# Side-chain requirements of a minibinder against a glutamyl-tRNA amidotransferase

The target was a glutamyl-tRNA amidotransferase from Mycolicibacterium, possibly a single domain of it. Its site comprised the helical residues D91, R92, A95, Q98, L99, R106 and L110, with V102 and Q103 in a loop.

Target sequence: MTETEQRVPADRWRAELRKRLLVARKNRDALRTSVLRSVLSAVDNAETPGGPIPQAGAIADSAAGLGVAEVARRVLTDDEIRLVVRREIDDRLGAAEQLEAVQPERTIMLRDEARIVAAILAEV

Starting 66-residue minibinder: MSDRAVEILIEILRGGQVNRLLLDAIREMFEEAVRRGELTPEQEREMRRALEEAERRVAEREARAQ

This is the structural model for those sequences.
């Protein structure tokens, strides 16, 4: 059991994902590198409040689209992070299904990406 | 890119279930088709409009979730 498992779940997930990203980069595995960066980004975005807002952070509490409660995100549980990671799988499988009749080559890549994320979800 | 493929992609873009990943994939396909001269001017305009519409929906969804 690692020290990160006894702390904030997102820190444990980021540590695991970063380890795998380092290995993928050393192996020059471009597909795995790209997927791992996407998953890391998804985890980071789910923890907002500091998520990417195009112009400035002050816009994050704008009355036009967001309430203050939505900007102040809580610490994510392990189950919530797993849901974020699962969404990355589902998004890829859904895109592959939509594009199958138009561009089969891209669907193969998307399904491979989904397989990579599914393996990570099972291993972490 | 065939006329049928263009019709399918526009239908997908306008169907309301497009996420960021699918949108980016279709945009790449469109840009390649434009570069290769595979689209009529009307098809290019139609695809551009559909991409813009889908981008707005996806961006709005992302802003709400963020």
């Amino acid at each position: 059991m690692t020290e990160t498992e006894q702390r904030v779940p997102a820190d444990r997930w980021r540590a695991e994902l970063r380890k795998r990203l380092l290995v993928a980069r050393k192996n020059r595995d471009a597909l795995r590198t790209s997927v791992l960066r996407s998953v890391l980004s998804a985890v980071d975005n789910a923890e907002t409040p500091g998520g990417p807002i195009p112009q400035a952070g002050a816009i994050a509490d704008s009355a036009a689209g967001l309430g203050v409660a939505e900007v102040a995100r809580r610490v994510l549980t392990d189950d919530e992070i797993r849901l974020v990671v699962r969404r990355e799988i589902d998004d890829r499988l859904g895109a592959a299904e939509q594009l199958e009749a138009v561009q089969p080559e891209r669907t193969i890549m998307l399904r491979d990406e989904a397989r990579i994320v599914a393996a990570i979800l099972a291993e972490v | 890119m065939s006329d049928r493929a263009v019709e399918i992609l526009i239908e997908i873009l306008r169907g309301g279930q497009v996420n960021r990943l699918l949108l980016d994939a279709i945009r790449e396909m469109f840009e390649e088709a434009v570069r290769r001269g595979e689209l009529t001017p009307e098809q290019e305009r139609e695809m551009r409009r559909a991409l813009e519409e889908a981008e707005r929906r996806v961006a709005e969804r992302e802003a709400r979730a963020q």

All structures and outcomes were computed, and none was measured in a laboratory. Each trial was compared with the template, the best design up to that point. Substituted residues belong to the binder, and their contact partners to the target.

## Trial 1

L21R+V34A+R61E replaced a helix 2 leucine that rested on R92 and L110, and two residues without steady target contacts. The variant was predicted to bind far more weakly and could not be placed reliably. A positive charge beside R92 was a plausible cause, although the substitutions were not separated.

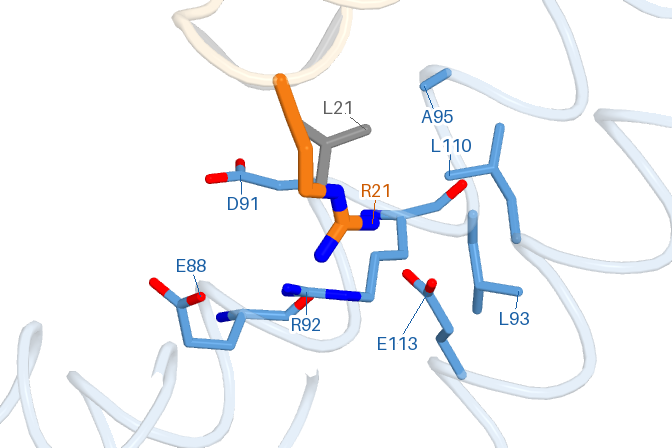
L21R overlaid on the template's pose near R92 and L110, with the old side chain gray, the new one orange and target residues blue. Throughout, dashed lines are the polar contacts of just the one model drawn; only those that persist from model to model count as bonds in the text.

## Trial 2

A25G removed the helix 2 methyl group that lay against R106. This was predicted to be severely damaging, leaving no dependable pose. Glycine probably both gave up packing and loosened the helix.

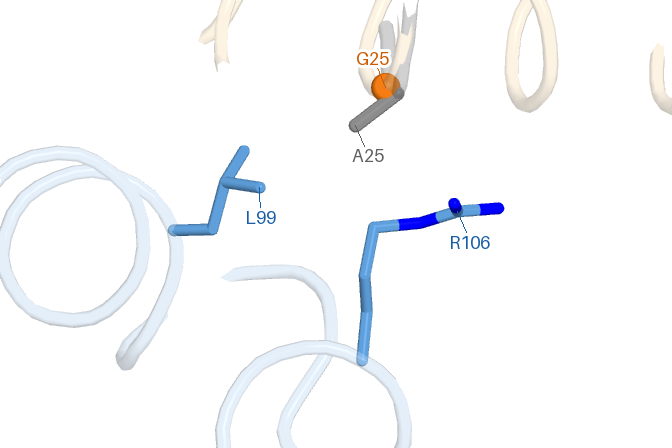
A25G beside target L99 and R106.

## Trial 3

L9H exchanged a helix 1 leucine in contact with V102. The substitution was expected to help, and the variant became the template. Histidine kept that contact and hydrogen-bonded to Q103, although binder N19 lost its hydrogen bond to D91. A ring with polar nitrogens apparently suited a loop that set a greasy side chain beside an amide.

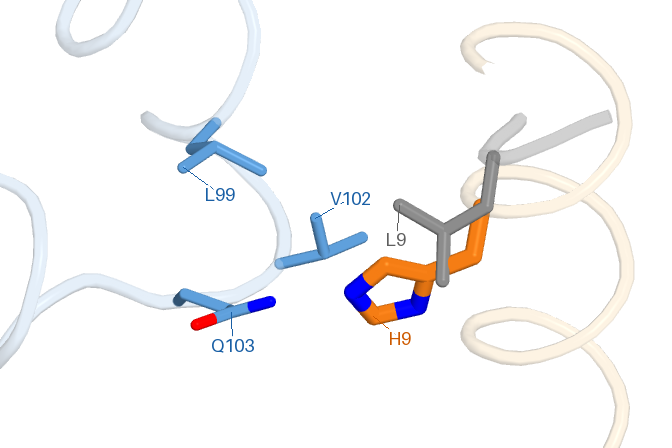
L9H with target L99, V102 and Q103.

## Trial 4

Q17E+N19R+I26R altered two loop residues that grazed Q98 and D91, respectively, and a helix 2 isoleucine lying on L99. Much weaker binding was predicted, and no convincing complex emerged. Placing a charge against nonpolar L99 may have contributed, but either loop change could also have been responsible.

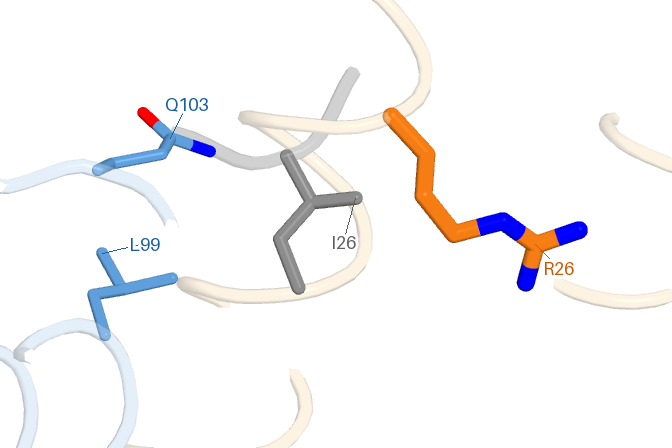
I26R overlaid on the template's pose near L99 and Q103.

## Trial 5

L21F enlarged the leucine that now touched D91, R92 and L110. It was predicted to be advantageous and was carried forward. Phenylalanine retained those partners, while binder I12 settled against Q98. The broad ring probably covered L110 and the aliphatic stem of R92 more fully.

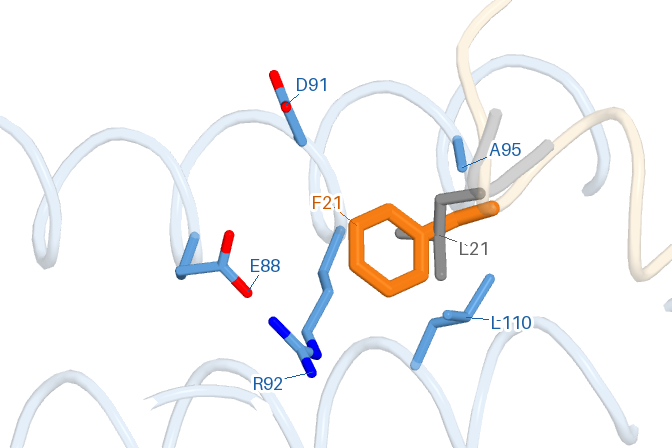
L21F among target D91, R92, A95 and L110.

## Trial 6

In A5S+R20M+A25R, A5 had brushed V102, R20 had no regular partner, and A25 had touched R106 while its backbone hydrogen-bonded to Q103. The combination was expected to hurt considerably. R25 reached L99, R106 and L110 and formed a salt bridge with E113, but the backbone bond disappeared, and neither S5 nor M20 engaged the target. The salt bridge may not have repaid the cost of confining a charge near R106.

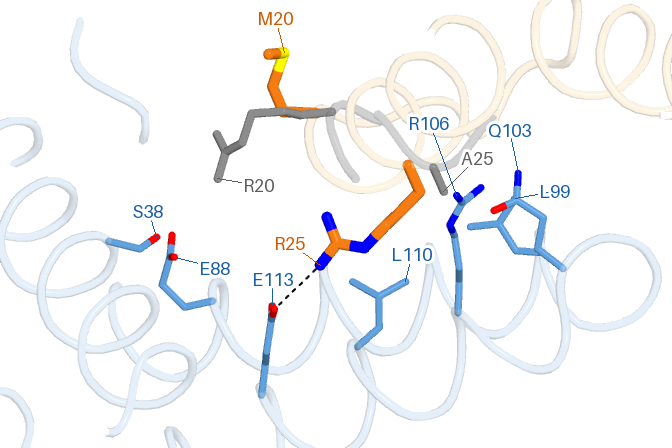
A25R and R20M, with target residues including L99, R106, L110 and E113.

## Trial 7

I8M+H9V+L22Y changed two helix 1 residues on V102, including the histidine bonded to Q103, and the helix 2 leucine seated on A95, Q98 and L99. The prediction was for far weaker binding. The binder shifted, M8 and V9 lost hold of the target, and Y22 moved to L110 and E113, hydrogen-bonding to the latter. Binder contacts from I12 to Q98 and A25 to Q103 also vanished. Disturbing both helices together probably unseated the interface.

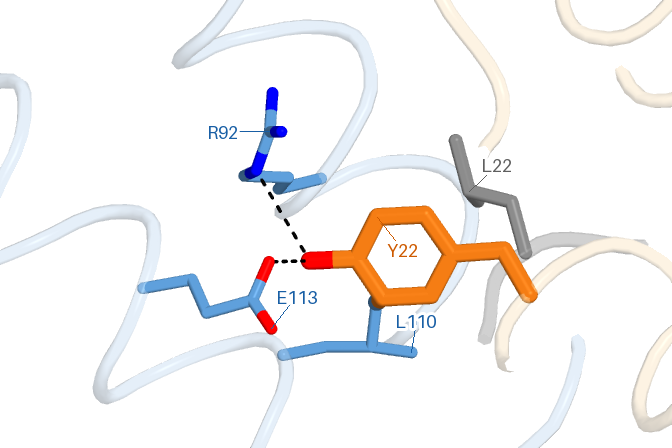
L22Y near R92, L110 and E113, with the old binder overlaid on the new pose.

## Trial 8

N19P replaced the loop asparagine, which in this template hydrogen-bonded to the backbone of D91. It was predicted to be highly damaging. Proline merely leaned on D91. Binder A5 gained V102 and F21 gained A95, but L22 left Q98 and A25 lost its bond to Q103. Proline cannot donate a hydrogen bond and restricts the backbone, so it may have misaligned the start of helix 2.

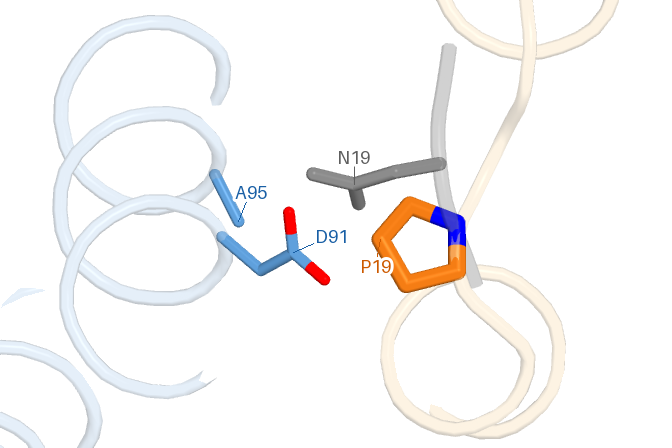
N19P beside target D91 and A95.

## Trial 9

N19P+A25L+R64A again removed the asparagine bonded to D91, along with the alanine at Q103 and R106 and a helix 3 arginine clear of the interface. This variant was predicted to bind more weakly, though the drop was smaller than for N19P alone. In a shifted pose, L25 met R106, M109 and L110. Binder A5 reached V102, H9 traded V102 for packing on L99 and Q103, and L22 lost Q98 and L99. The added leucine may have partly offset the proline.

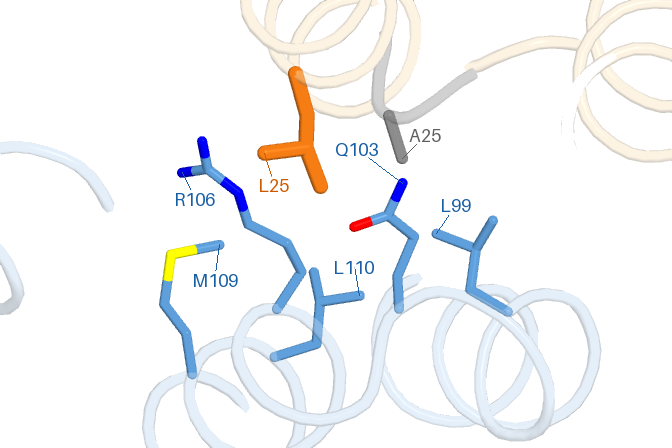
A25L with target R106, M109 and L110.

## Trial 10

M29I substituted the helix 2 methionine that lay against Q103. It was expected to hurt badly, and the binder's position became uncertain. Shorter and branched near the backbone, isoleucine perhaps could not reproduce methionine's flexible reach.

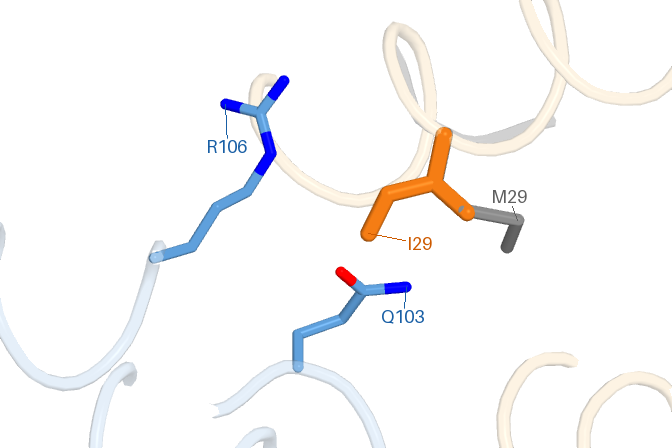
M29I near target Q103 and R106.

## Trial 11

L22F put an aromatic ring in place of the leucine on A95, Q98 and L99. Binding was predicted to be much weaker, with no trustworthy pose. The space against the target helix was probably too tight for a rigid ring.

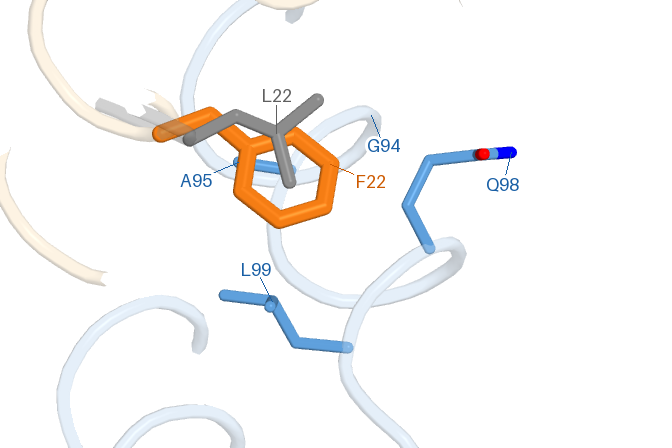
L22F overlaid on the template's pose at A95, Q98 and L99.

## Trial 12

R4E+I8V+A25L changed a helix 1 arginine without a steady partner, the isoleucine on V102, and the alanine at Q103 and R106. The set was predicted to bind more tightly and became the template.

E4 stayed free, V8 kept V102, and L25 spanned L99, R106 and L110 without the backbone bond to Q103. Elsewhere in the binder, A5 packed against V102 and H9 against Q103, N19 exchanged its bond to the D91 backbone for one to the side chain, and E28 lost its salt bridge with R106. Fuller nonpolar packing by L25 was a reasonable explanation, but no substitution was isolated.

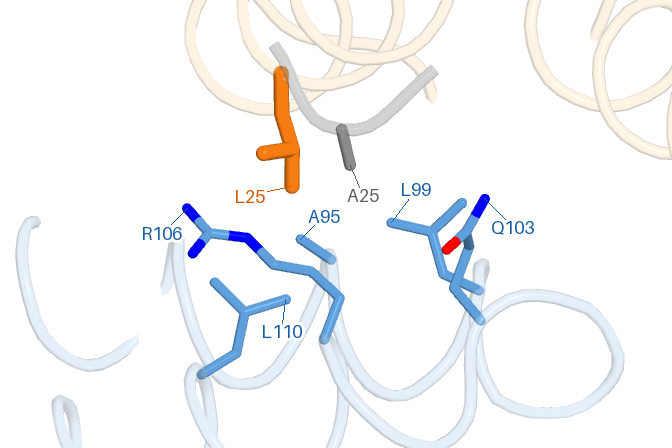
A25L among target L99, Q103, R106 and L110.

## Trial 13

H9K+L22D+I26L replaced the histidine at V102 and Q103, the leucine on A95, Q98 and L99, and an isoleucine now only skimming L99. The changes were predicted to be strongly damaging. The binder adopted a different pose, with salt bridges from K9 to D90 and D22 to R82, and L26 against R86. Aspartate probably could not be buried where leucine had been, although losing the histidine may also have mattered.

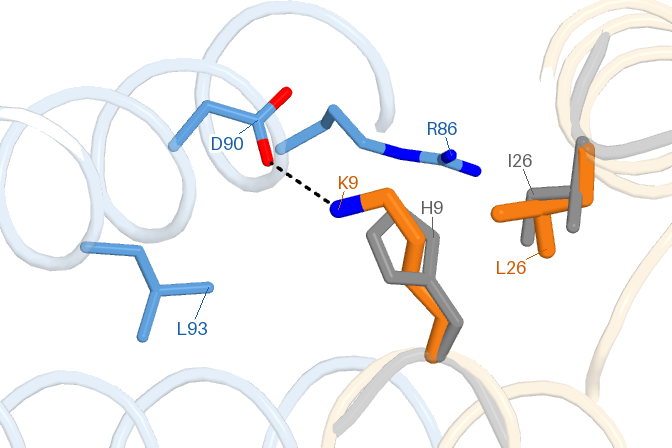
H9K and I26L near R86, D90 and L93, with the old binder overlaid on the new pose.

## Trial 14

L22Y, this time alone, replaced the leucine contacting A95, Q98 and L99. It was expected to hurt substantially. Tyrosine kept all these partners and hydrogen-bonded to Q98, while binder E4 reached V102 and E28 regained R106. However, H9 lost V102, I12 lost Q98 and F21 lost A95. Consistent with L22F, the ring seemed to prop its neighbors away from the target.

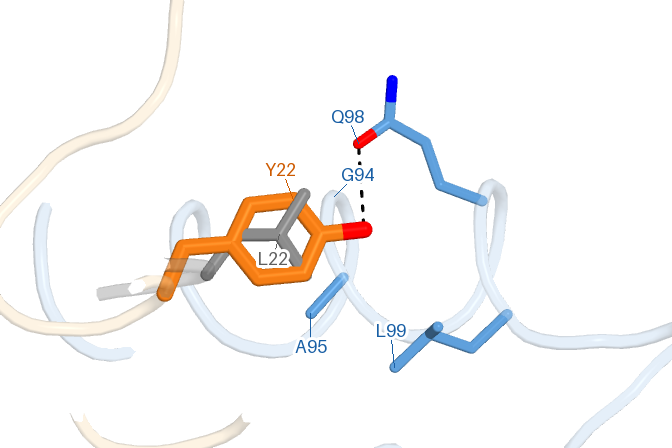
L22Y against target A95, Q98 and L99.

## Trial 15

F21E introduced an acid in place of the ring covering D91, R92, A95 and L110. A large loss of affinity was predicted, and no reliable pose remained. Although it could in principle pair with R92, glutamate probably sacrificed nonpolar packing and was repelled by D91.

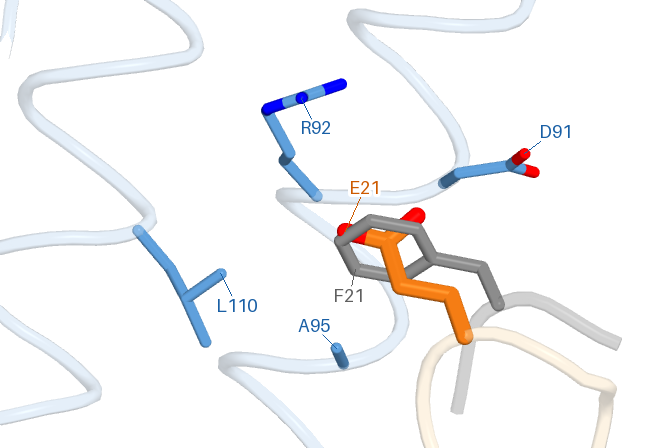
F21E with target D91, R92, A95 and L110.

## Trial 16

Q17M+F21E+I26V removed the same ring and changed the residues lightly touching Q98 and L99. It too was predicted to be very damaging, and its placement was unresolved. F21E had sufficed for such a result, so little could be inferred about the other substitutions.

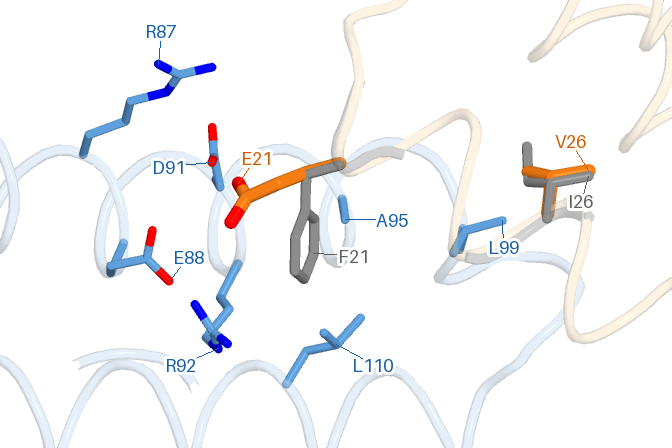
F21E and I26V overlaid on the template's pose near D91, R92, L99 and L110.

## The final design and the target's preferences

The best design came from trial 12 and carried R4E+I8V+L9H+L21F+A25L. Its interface was modelled with confidence, and it was predicted to bind far more tightly than the starting design.

Final sequence: MSDEAVEVHIEILRGGQVNRFLLDLIREMFEEAVRRGELTPEQEREMRRALEEAERRVAEREARAQ

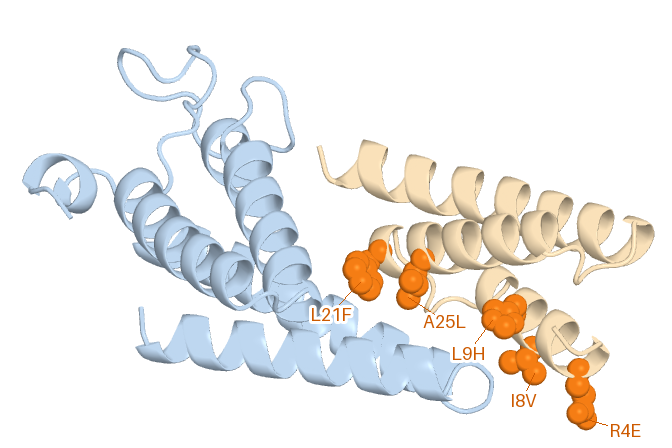
The final complex, with the target pale blue, the binder pale orange and side chains differing from the start as orange spheres.

The predictions favored a nonpolar face on binder helix 2 with closely matched side-chain sizes. This meant phenylalanine at 21 over D91, R92, A95 and L110, leucine at 22 on A95, Q98 and L99, and flexible methionine at 29 against L99 and Q103. Leucine at 25 fitted between L99, R106 and L110, although its benefit appeared only in combination.

Around this core, they favored hydrogen-bonding side chains, with histidine at 9 for Q103 and asparagine at 19 for D91. Binder A5 and V8 on V102, and I12 on Q98, completed the packing.

The predictions argued against aromatic rings at 22, glutamate at 21, glycine at 25, proline at 19 and isoleucine at 29. Arginine at 21, 25 or 26 and aspartate at 22 were also disfavored, though only seen alongside other changes. New polar contacts generally did not compensate for disturbing the nonpolar core.